Q: The target is a PilZ domain-containing protein from Clostridium.

Target sequence: MMITLKKPEKFTKIQRRNFVRVYFLSNILFAVIGNKNGLLDINEDEITFDSGYALDLSAGGIRLSATRDLYLGDIIMMNIPVKEENLSLKGKVVRVEKDENNKGIYGICFIDIDNKTVDKIMRILFQIMREQRKLGIEGD

Starting minibinder sequence: PPKLTPEQRARLSRPGDRRLAAFFEEFAAYFAGRVVDGAETVDEVIDEFAEFFPEYADYVRALLEWDVAELRRRRAAQ

Structure prediction before any mutation:
Amino acid sequence: MMITLKKPEKFTKIQRRNFVRVYFLSNILFAVIGNKNGLLDINEDEITFDSGYALDLSAGGIRLSATRDLYLGDIIMMNIPVKEENLSLKGKVVRVEKDENNKGIYGICFIDIDNKTVDKIMRILFQIMREQRKLGIEGD
Amino acid sequence: PPKLTPEQRARLSRPGDRRLAAFFEEFAAYFAGRVVDGAETVDEVIDEFAEFFPEYADYVRALLEWDVAELRRRRAAQ
């Protein structure tokens, strides 16, 4: 078999949106506010928050364990308590998986995020990684 | 590009700690942009970083300064 050499792509160490992930075990509140077709017409007083459990955190998203069924393209609002703050973030479901117990595991990509919020998330990731090292908790 | 000391390299070779090395690079690259944009200074960024990882402050400062210089060079060439 002859090996066909493809033109090399520029291989860079910098991969957009491939952020370092840290374990982040926290109970979060979230509400579905839209889907792949756009935002739902929801009265602010009628927004219902569901409970879920964040499994990891990065500058670009979280993995969410929840019993509420979520679908690709769903748009959610999340309240993520961390330290003395509560991060209010919007996200989109970009991956849907099941764990070994058939419970939903969802990849959530943050959307409509500004630089101040990214700054805050990066600093929070510091705090989490340092605390996990102090406590001897294994990362990844 | 700046290099780890032998002691730092040994620490970061442990399972799970390799994410710290990647994270320090990610942090330096992100905050280099903030420094070039005038939102923060190198000293301000590193003073905060050192509260959490004082043993890596010199290394991350070198990374940040390298990334700031590189980013300024690229923007000047546009």
């Amino acid at each position: 078999m002859m090996i066909t050499l493809k033109k090399p792509e520029k291989f860079t160490k910098i991969q957009r949106r491939n952020f370092v992930r840290v374990y982040f075990l926290s109970n979060i509140l979230f509400a579905v506010i839209g889907n792949k077709n756009g935002l739902l017409d929801i009265n602010e007083d009628e927004i219902t928050f569901d409970s879920g459990y964040a499994l990891d955190l990065s500058a670009g998203g979280i993995r969410l364990s929840a019993t509420r069924d979520l679908y690709l393209g769903d748009i959610i609002m999340m309240n993520i308590p961390v330290k003395e703050e509560n991060l209010s973030l919007k996200g989109k479901v970009v991956r849907v998986e099941k764990d070994e117990n058939n419970k939903g595991i969802y990849g959530i990509c943050f959307i409509d995020i500004d630089n101040k919020t990214v700054d805050k998330i990066m600093r929070i990731l510091f705090q989490i990684m340092r605390e996990q090292r102090k406590l001897g908790i294994e990362g990844d | 590009p700046p290099k780890l000391t032998p002691e730092q390299r040994a620490r970061l070779s442990r399972p799970g700690d390799r994410r710290l090395a990647a994270f320090f690079e990610e942090f330096a690259a992100y905050f280099a942009g903030r420094v070039v944009d005038g939102a923060e200074t190198v000293d301000e960024v590193i003073d905060e970083f050192a509260e959490f990882f004082p043993e890596y402050a010199d290394y991350v400062r070198a990374l940040l300064e390298w990334d700031v210089a590189e980013l300024r060079r690229r923007r000047a060439a546009q």

A: All structures and binding effects described here are computed predictions, not measurements.

Q: The first candidate is F23Y. Binder F23, in helix 2, lies against target V20, M122, L125, F126 and M129. What does adding a hydroxyl do?

A: It is predicted to be harmful, so the starting design remains the parent sequence. No reliable pose emerges, but a larger, more polar ring may fit poorly among these nonpolar side chains.

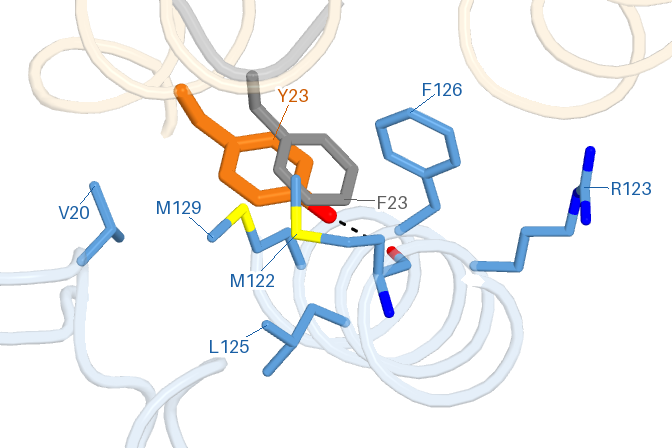
F23Y beside target V20, M122, L125, F126 and M129, with the old side chain gray, the new one orange and target residues blue. In every panel, a dashed line is a polar contact in that particular model; some don't hold up in repeat predictions, and the text doesn't count them.

Q: What about F23L at that same patch, together with E40D? Binder E40, in a loop, forms a salt bridge with target R123 but lies near the like-charged D119.

A: The pair is predicted to be harmless but brings no gain, and is not kept. The binder's placement is uncertain, and the two effects cannot be separated.

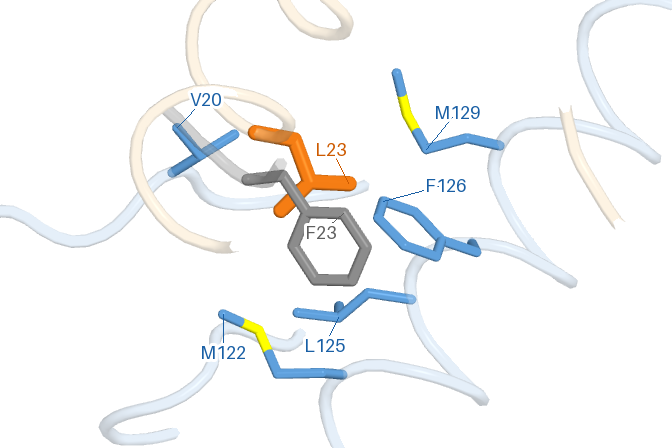
F23L with target V20, M122, L125, F126 and M129.

Q: Next come F27I and Y30A, both in helix 2. Binder F27 touches target F126, while Y30 touches target V118, D119 and M122 and hydrogen-bonds to D119 and the N115 backbone.

A: These changes are expected to reduce affinity. There is no dependable pose, though alanine cannot make tyrosine's side-chain hydrogen bonds, and losing two rings probably costs packing.

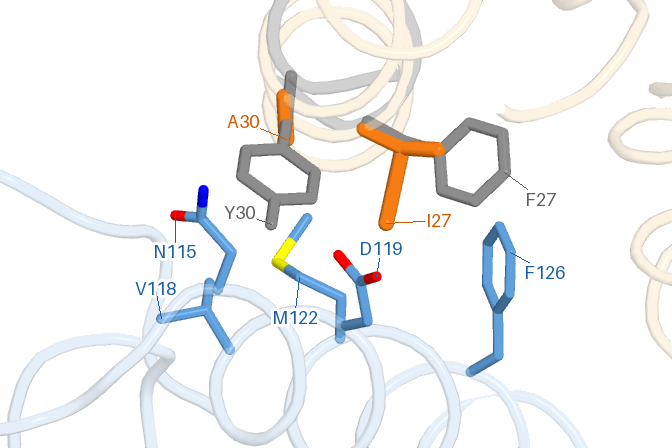
Y30A and F27I, laid onto the parent's pose, with target N115, V118, D119, M122 and F126.

Q: And E26G with F52L? Binder E26, in helix 2, touches target F19 and hydrogen-bonds to the V20 backbone. Binder F52, in helix 3, covers target F126, Q127 and R130, and its backbone hydrogen-bonds to R130.

A: This candidate is less likely to bind, by the model, and its contacts are unresolved. Glycine may loosen the helix, or leucine may cover too little surface.

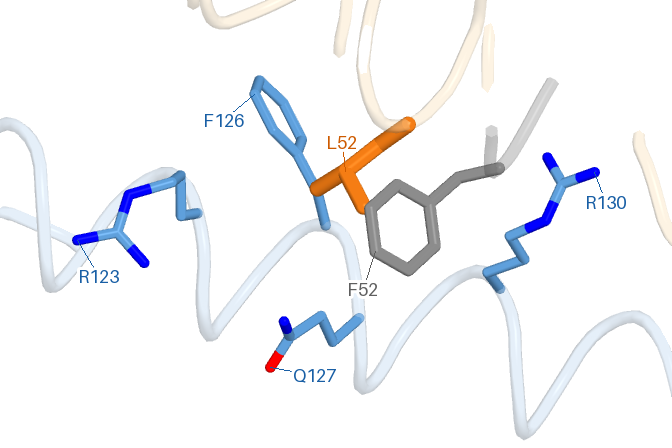
F52L with target R123, F126, Q127 and R130.

Q: Y30K replaces the ring beside target V118, D119 and M122, while Y56W enlarges a helix 4 residue that grazes target R133. How do they fare together?

A: They are predicted to destabilize the complex. Lysine could complement an aspartate but may pack less well than a ring; without a trustworthy pose, that is conjecture, and either change could be responsible.

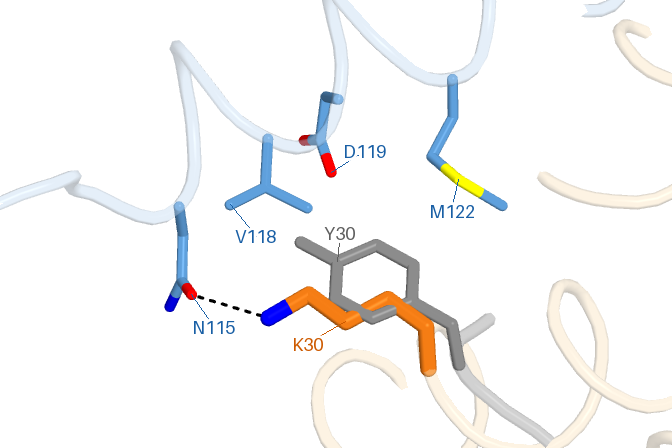
Y30K with target N115, V118, D119 and M122.

Q: What of F23Q, at the nonpolar patch, with F31L? Binder F31, also in helix 2, rests on target M122 and R123.

A: The combination is predicted to be harmful, and no clear binding mode appears. Burying a polar amide could be costly, as could trimming the ring at position 31.

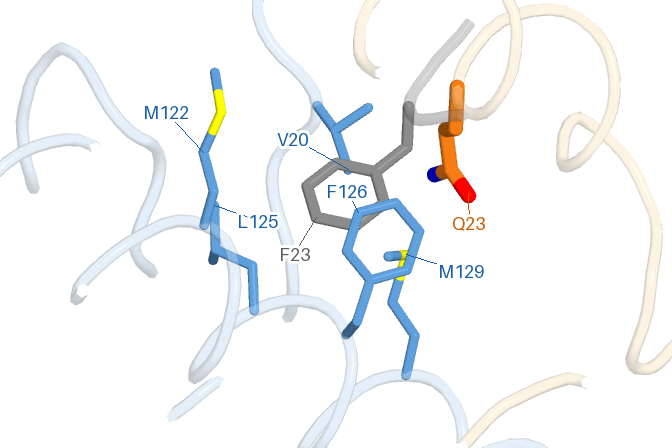
F23Q with target V20, M122, L125, F126 and M129.

Q: How does F23I do alone, facing the same patch?

A: It is expected to reduce affinity, so the parent sequence is still the starting design. The geometry is too uncertain to show why, but being nonpolar is apparently not enough.

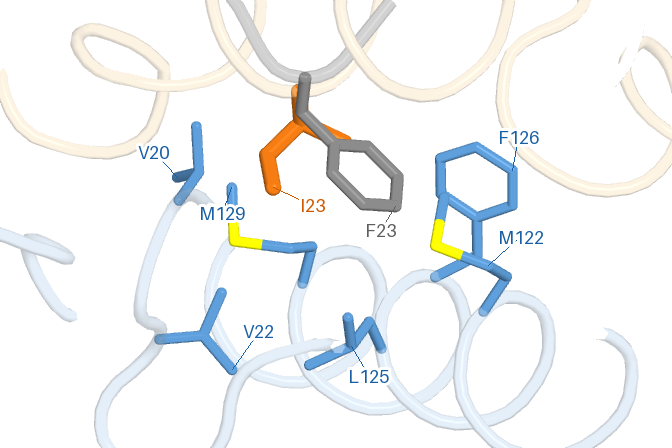
F23I with target V20, V22, M122, L125, F126 and M129.

Q: E40N removes the binder charge near target D119 and R123. What follows?

A: Predicted affinity is about the same, and the change is not kept. Binder N40 has no persistent target contact. Losing the attraction to R123 may be offset by losing the repulsion from D119.

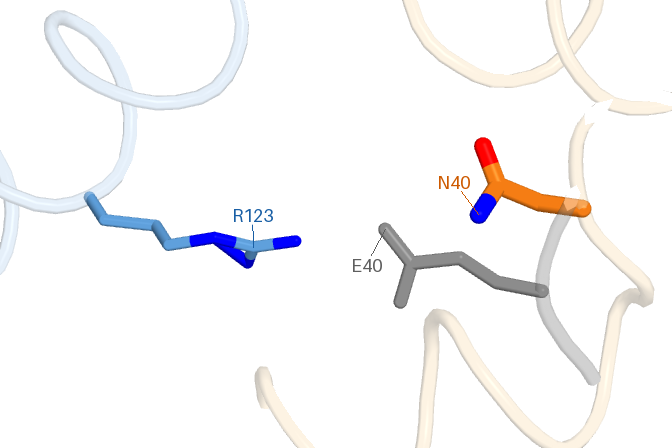
E40N with target R123.

Q: Y30H puts a smaller ring where tyrosine meets target N115, V118, D119 and M122. What is the effect?

A: It is predicted to be helpful, and this candidate becomes the parent sequence. Binder H30 touches target N115 and V118 and keeps a hydrogen bond to D119. Binder R19, F31 and R34 gain contacts with target V20, D119 and N115, respectively. The compact polar ring may let helix 2 settle more snugly.

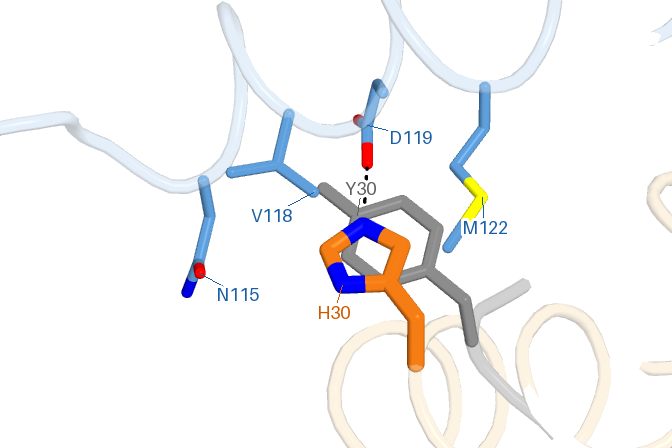
Y30H with target N115, V118, D119 and M122.

Q: With H30 in place, what does F23I do? Binder F23 still touches target V20, M122, L125, F126 and M129.

A: Here it is predicted to be harmless, though it is not carried forward. Isoleucine keeps those contacts except M122. Its effect seems to depend on the rest of the helix.

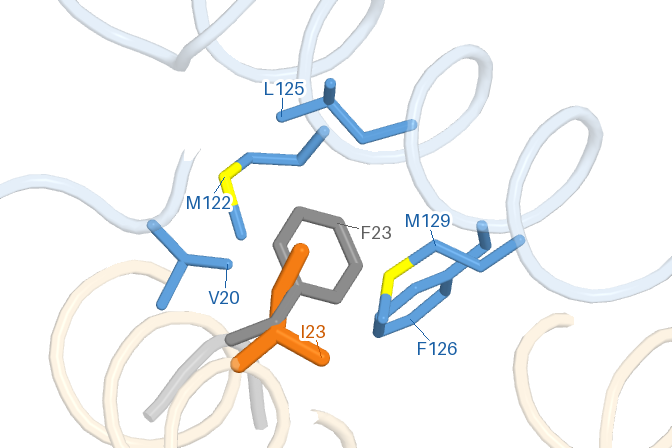
F23I with target V20, M122, L125, F126 and M129.

Q: And E25Q, at a helix 2 position with no lasting target contact?

A: The model expects essentially unchanged affinity, and the parent sequence stays. Glutamine makes no lasting contact either, so this charge probably matters little.

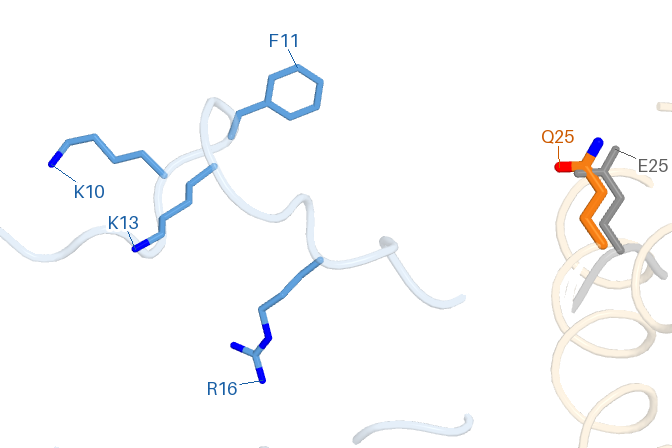
E25Q with target K10, F11, K13 and R16.

Q: Binder L63, in helix 4, also lacks a regular partner on the target. What happens with L63G?

A: Binding becomes less likely, by the model. Glycine has no partner either, but contacts shift elsewhere: binder E26 trades packing against target V20 for M122, and binder H30 loses target N115. A flexible glycine may weaken the fold that supports the interface.

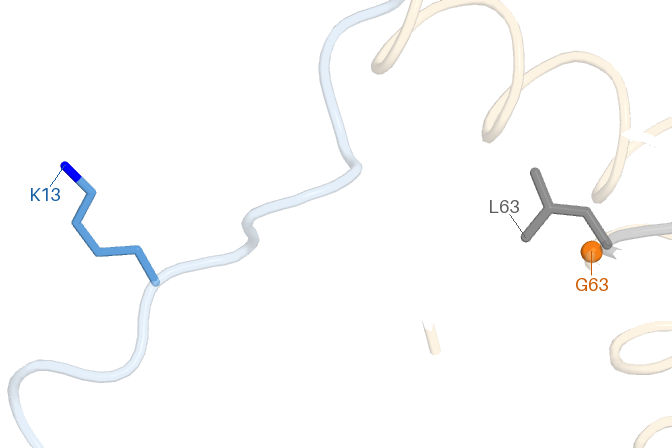
L63G with target K13.

Q: Next is L20F with E55R. Binder L20, in helix 2, touches target M129, and binder E55, in helix 4, now forms a salt bridge with target R133.

A: Together they are predicted to destabilize the complex. No pose is convincing, but arginine would bring like charges together, and phenylalanine might crowd its site.

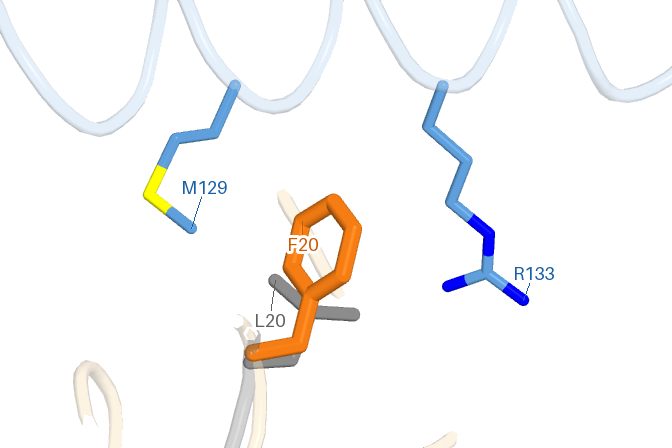
L20F with target M129 and R133.

Q: What about A22M with R34M, both in helix 2? Binder A22 just brushes target V20, while R34 touches target N115 and forms a salt bridge with D119.

A: Lower affinity is expected. The new contacts cannot be assigned, and neither change is isolated, but neutral methionine cannot preserve that salt bridge.

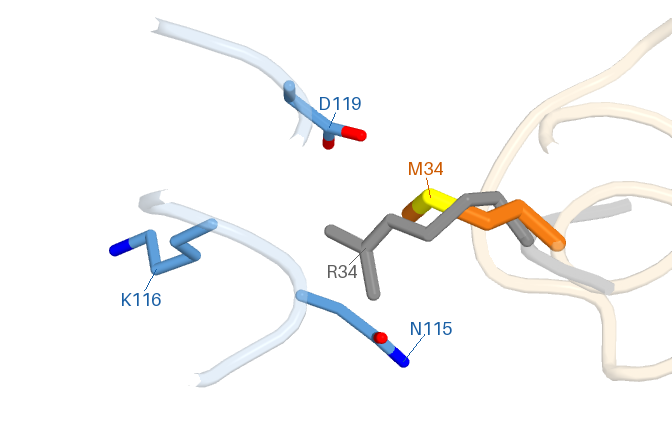
R34M with target N115, K116 and D119.

Q: F23A leaves a methyl group where the ring meets target V20, M122, L125, F126 and M129. How does it compare?

A: It is expected to enhance affinity greatly, and joins H30 in the parent sequence. Binder A23 touches only target V20 and M129. Binder F53 gains contact with target R133, while binder R19 loses its hydrogen bond to the target R21 backbone. The contacts alone do not explain so large a gain; perhaps bigger side chains keep the helix from seating well.

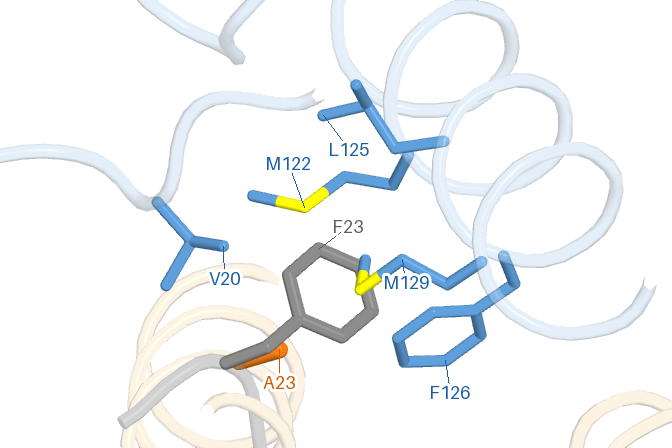
F23A with target V20, M122, L125, F126 and M129.

Q: E48K reverses a helix 3 charge that pairs with target R123. What is predicted?

A: The change is predicted to be harmful. Binder K48 forms a salt bridge with target D119 instead, and binder H30 loses its hydrogen bond to that aspartate. The new pairing probably fails to repay those losses.

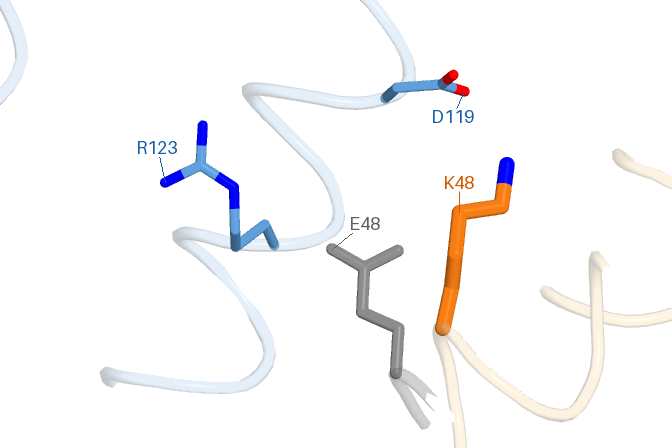
E48K with target D119 and R123.

Q: And Y56F, which removes the hydroxyl from the residue grazing target R133?

A: This candidate is less likely to bind, by the model, and is set aside. Binder F56 still only grazes R133. Packing shifts elsewhere, with binder F53 exchanging target R133 for M129, but the contacts offer no clear cause.

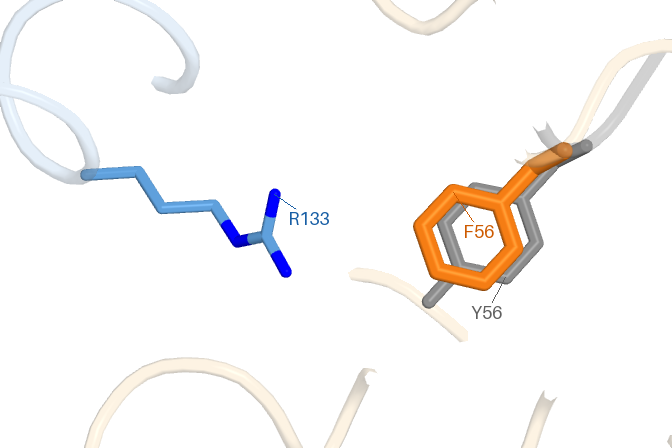
Y56F with target R133.

Q: How about F24I with F52W? Binder F24, in helix 2, touches target F126, and binder F52 lies across target F126, Q127 and R130.

A: The pair is predicted to stabilize the complex, and both enter the parent sequence. Each keeps its contacts, and W52 also reaches target R123. Binder L20 and A23 gain contact with target F126, and binder F31 with target R123. The broader indole may cover the target helix better, though this candidate alone cannot assign the credit.

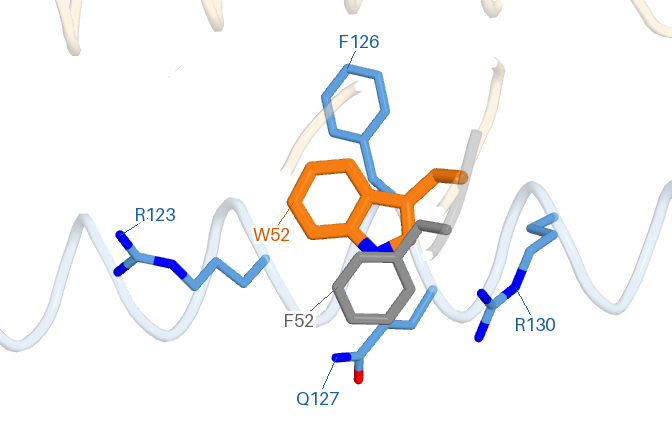
F52W with target R123, F126, Q127 and R130.

Q: I24F restores the ring where isoleucine touches target F126. What does that do?

A: It is predicted to be harmless, with no gain, so I24 stays. Binder F24 also touches F126, although the pose shifts and binder L20 loses that contact. This suggests that F52W supplies most of the preceding gain.

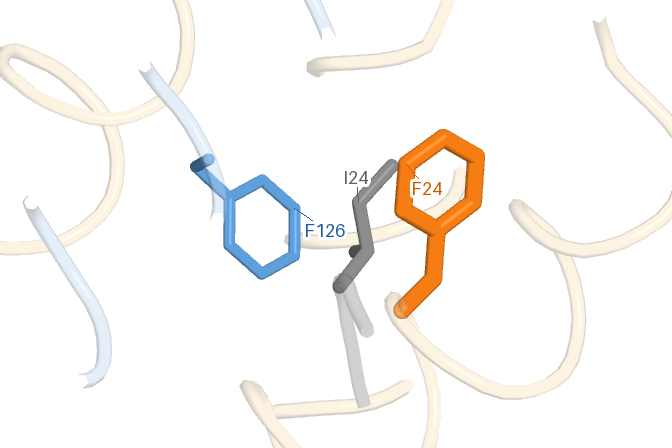
I24F with target F126.

Q: Which candidate ranks best overall?

A: The one carrying F23A, F24I, Y30H and F52W. By the model, it is far more likely to bind than the starting design, and its interface is predicted with confidence.

Its sequence is: PPKLTPEQRARLSRPGDRRLAAAIEEFAAHFAGRVVDGAETVDEVIDEFAEWFPEYADYVRALLEWDVAELRRRRAAQ

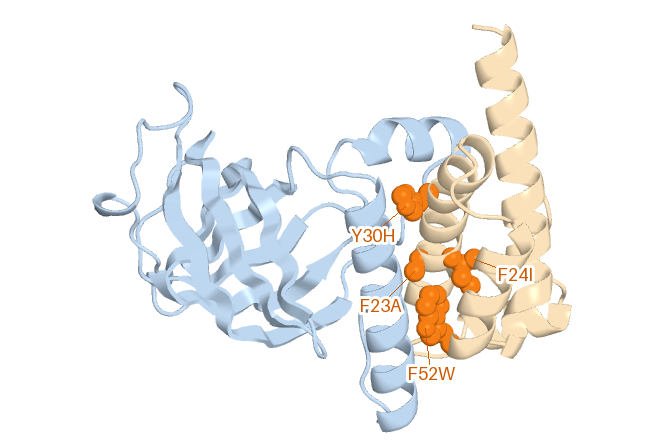
The whole final complex, with the target pale blue, the binder pale orange and side chains that differ from the start as orange spheres.

Q: What does this target want from a binder?

A: The predictions favor nonpolar cover around target F126 and M129, supplied by binder L20, A23, I24, F27, F49, W52 and F53. Size matters by position: alanine does best at 23, a broad aromatic appears to suit 52, and either isoleucine or phenylalanine serves at 24. At binder position 30 they favor histidine, a compact ring that hydrogen-bonds to target D119, with binder F31 packing alongside.

Around this core, the favored design pairs binder R34 with target D119, binder E48 with target R123, and binder D17 and E55 with target R133, while binder E26 hydrogen-bonds to the target V20 backbone. The charges at binder positions 25 and 40 appear dispensable.

In the binder, the predictions argue against bulky or polar side chains at 23, a positive charge at 48, removing the hydroxyl at 56, and glycine at 63, even though those last two positions have little direct contact with the target.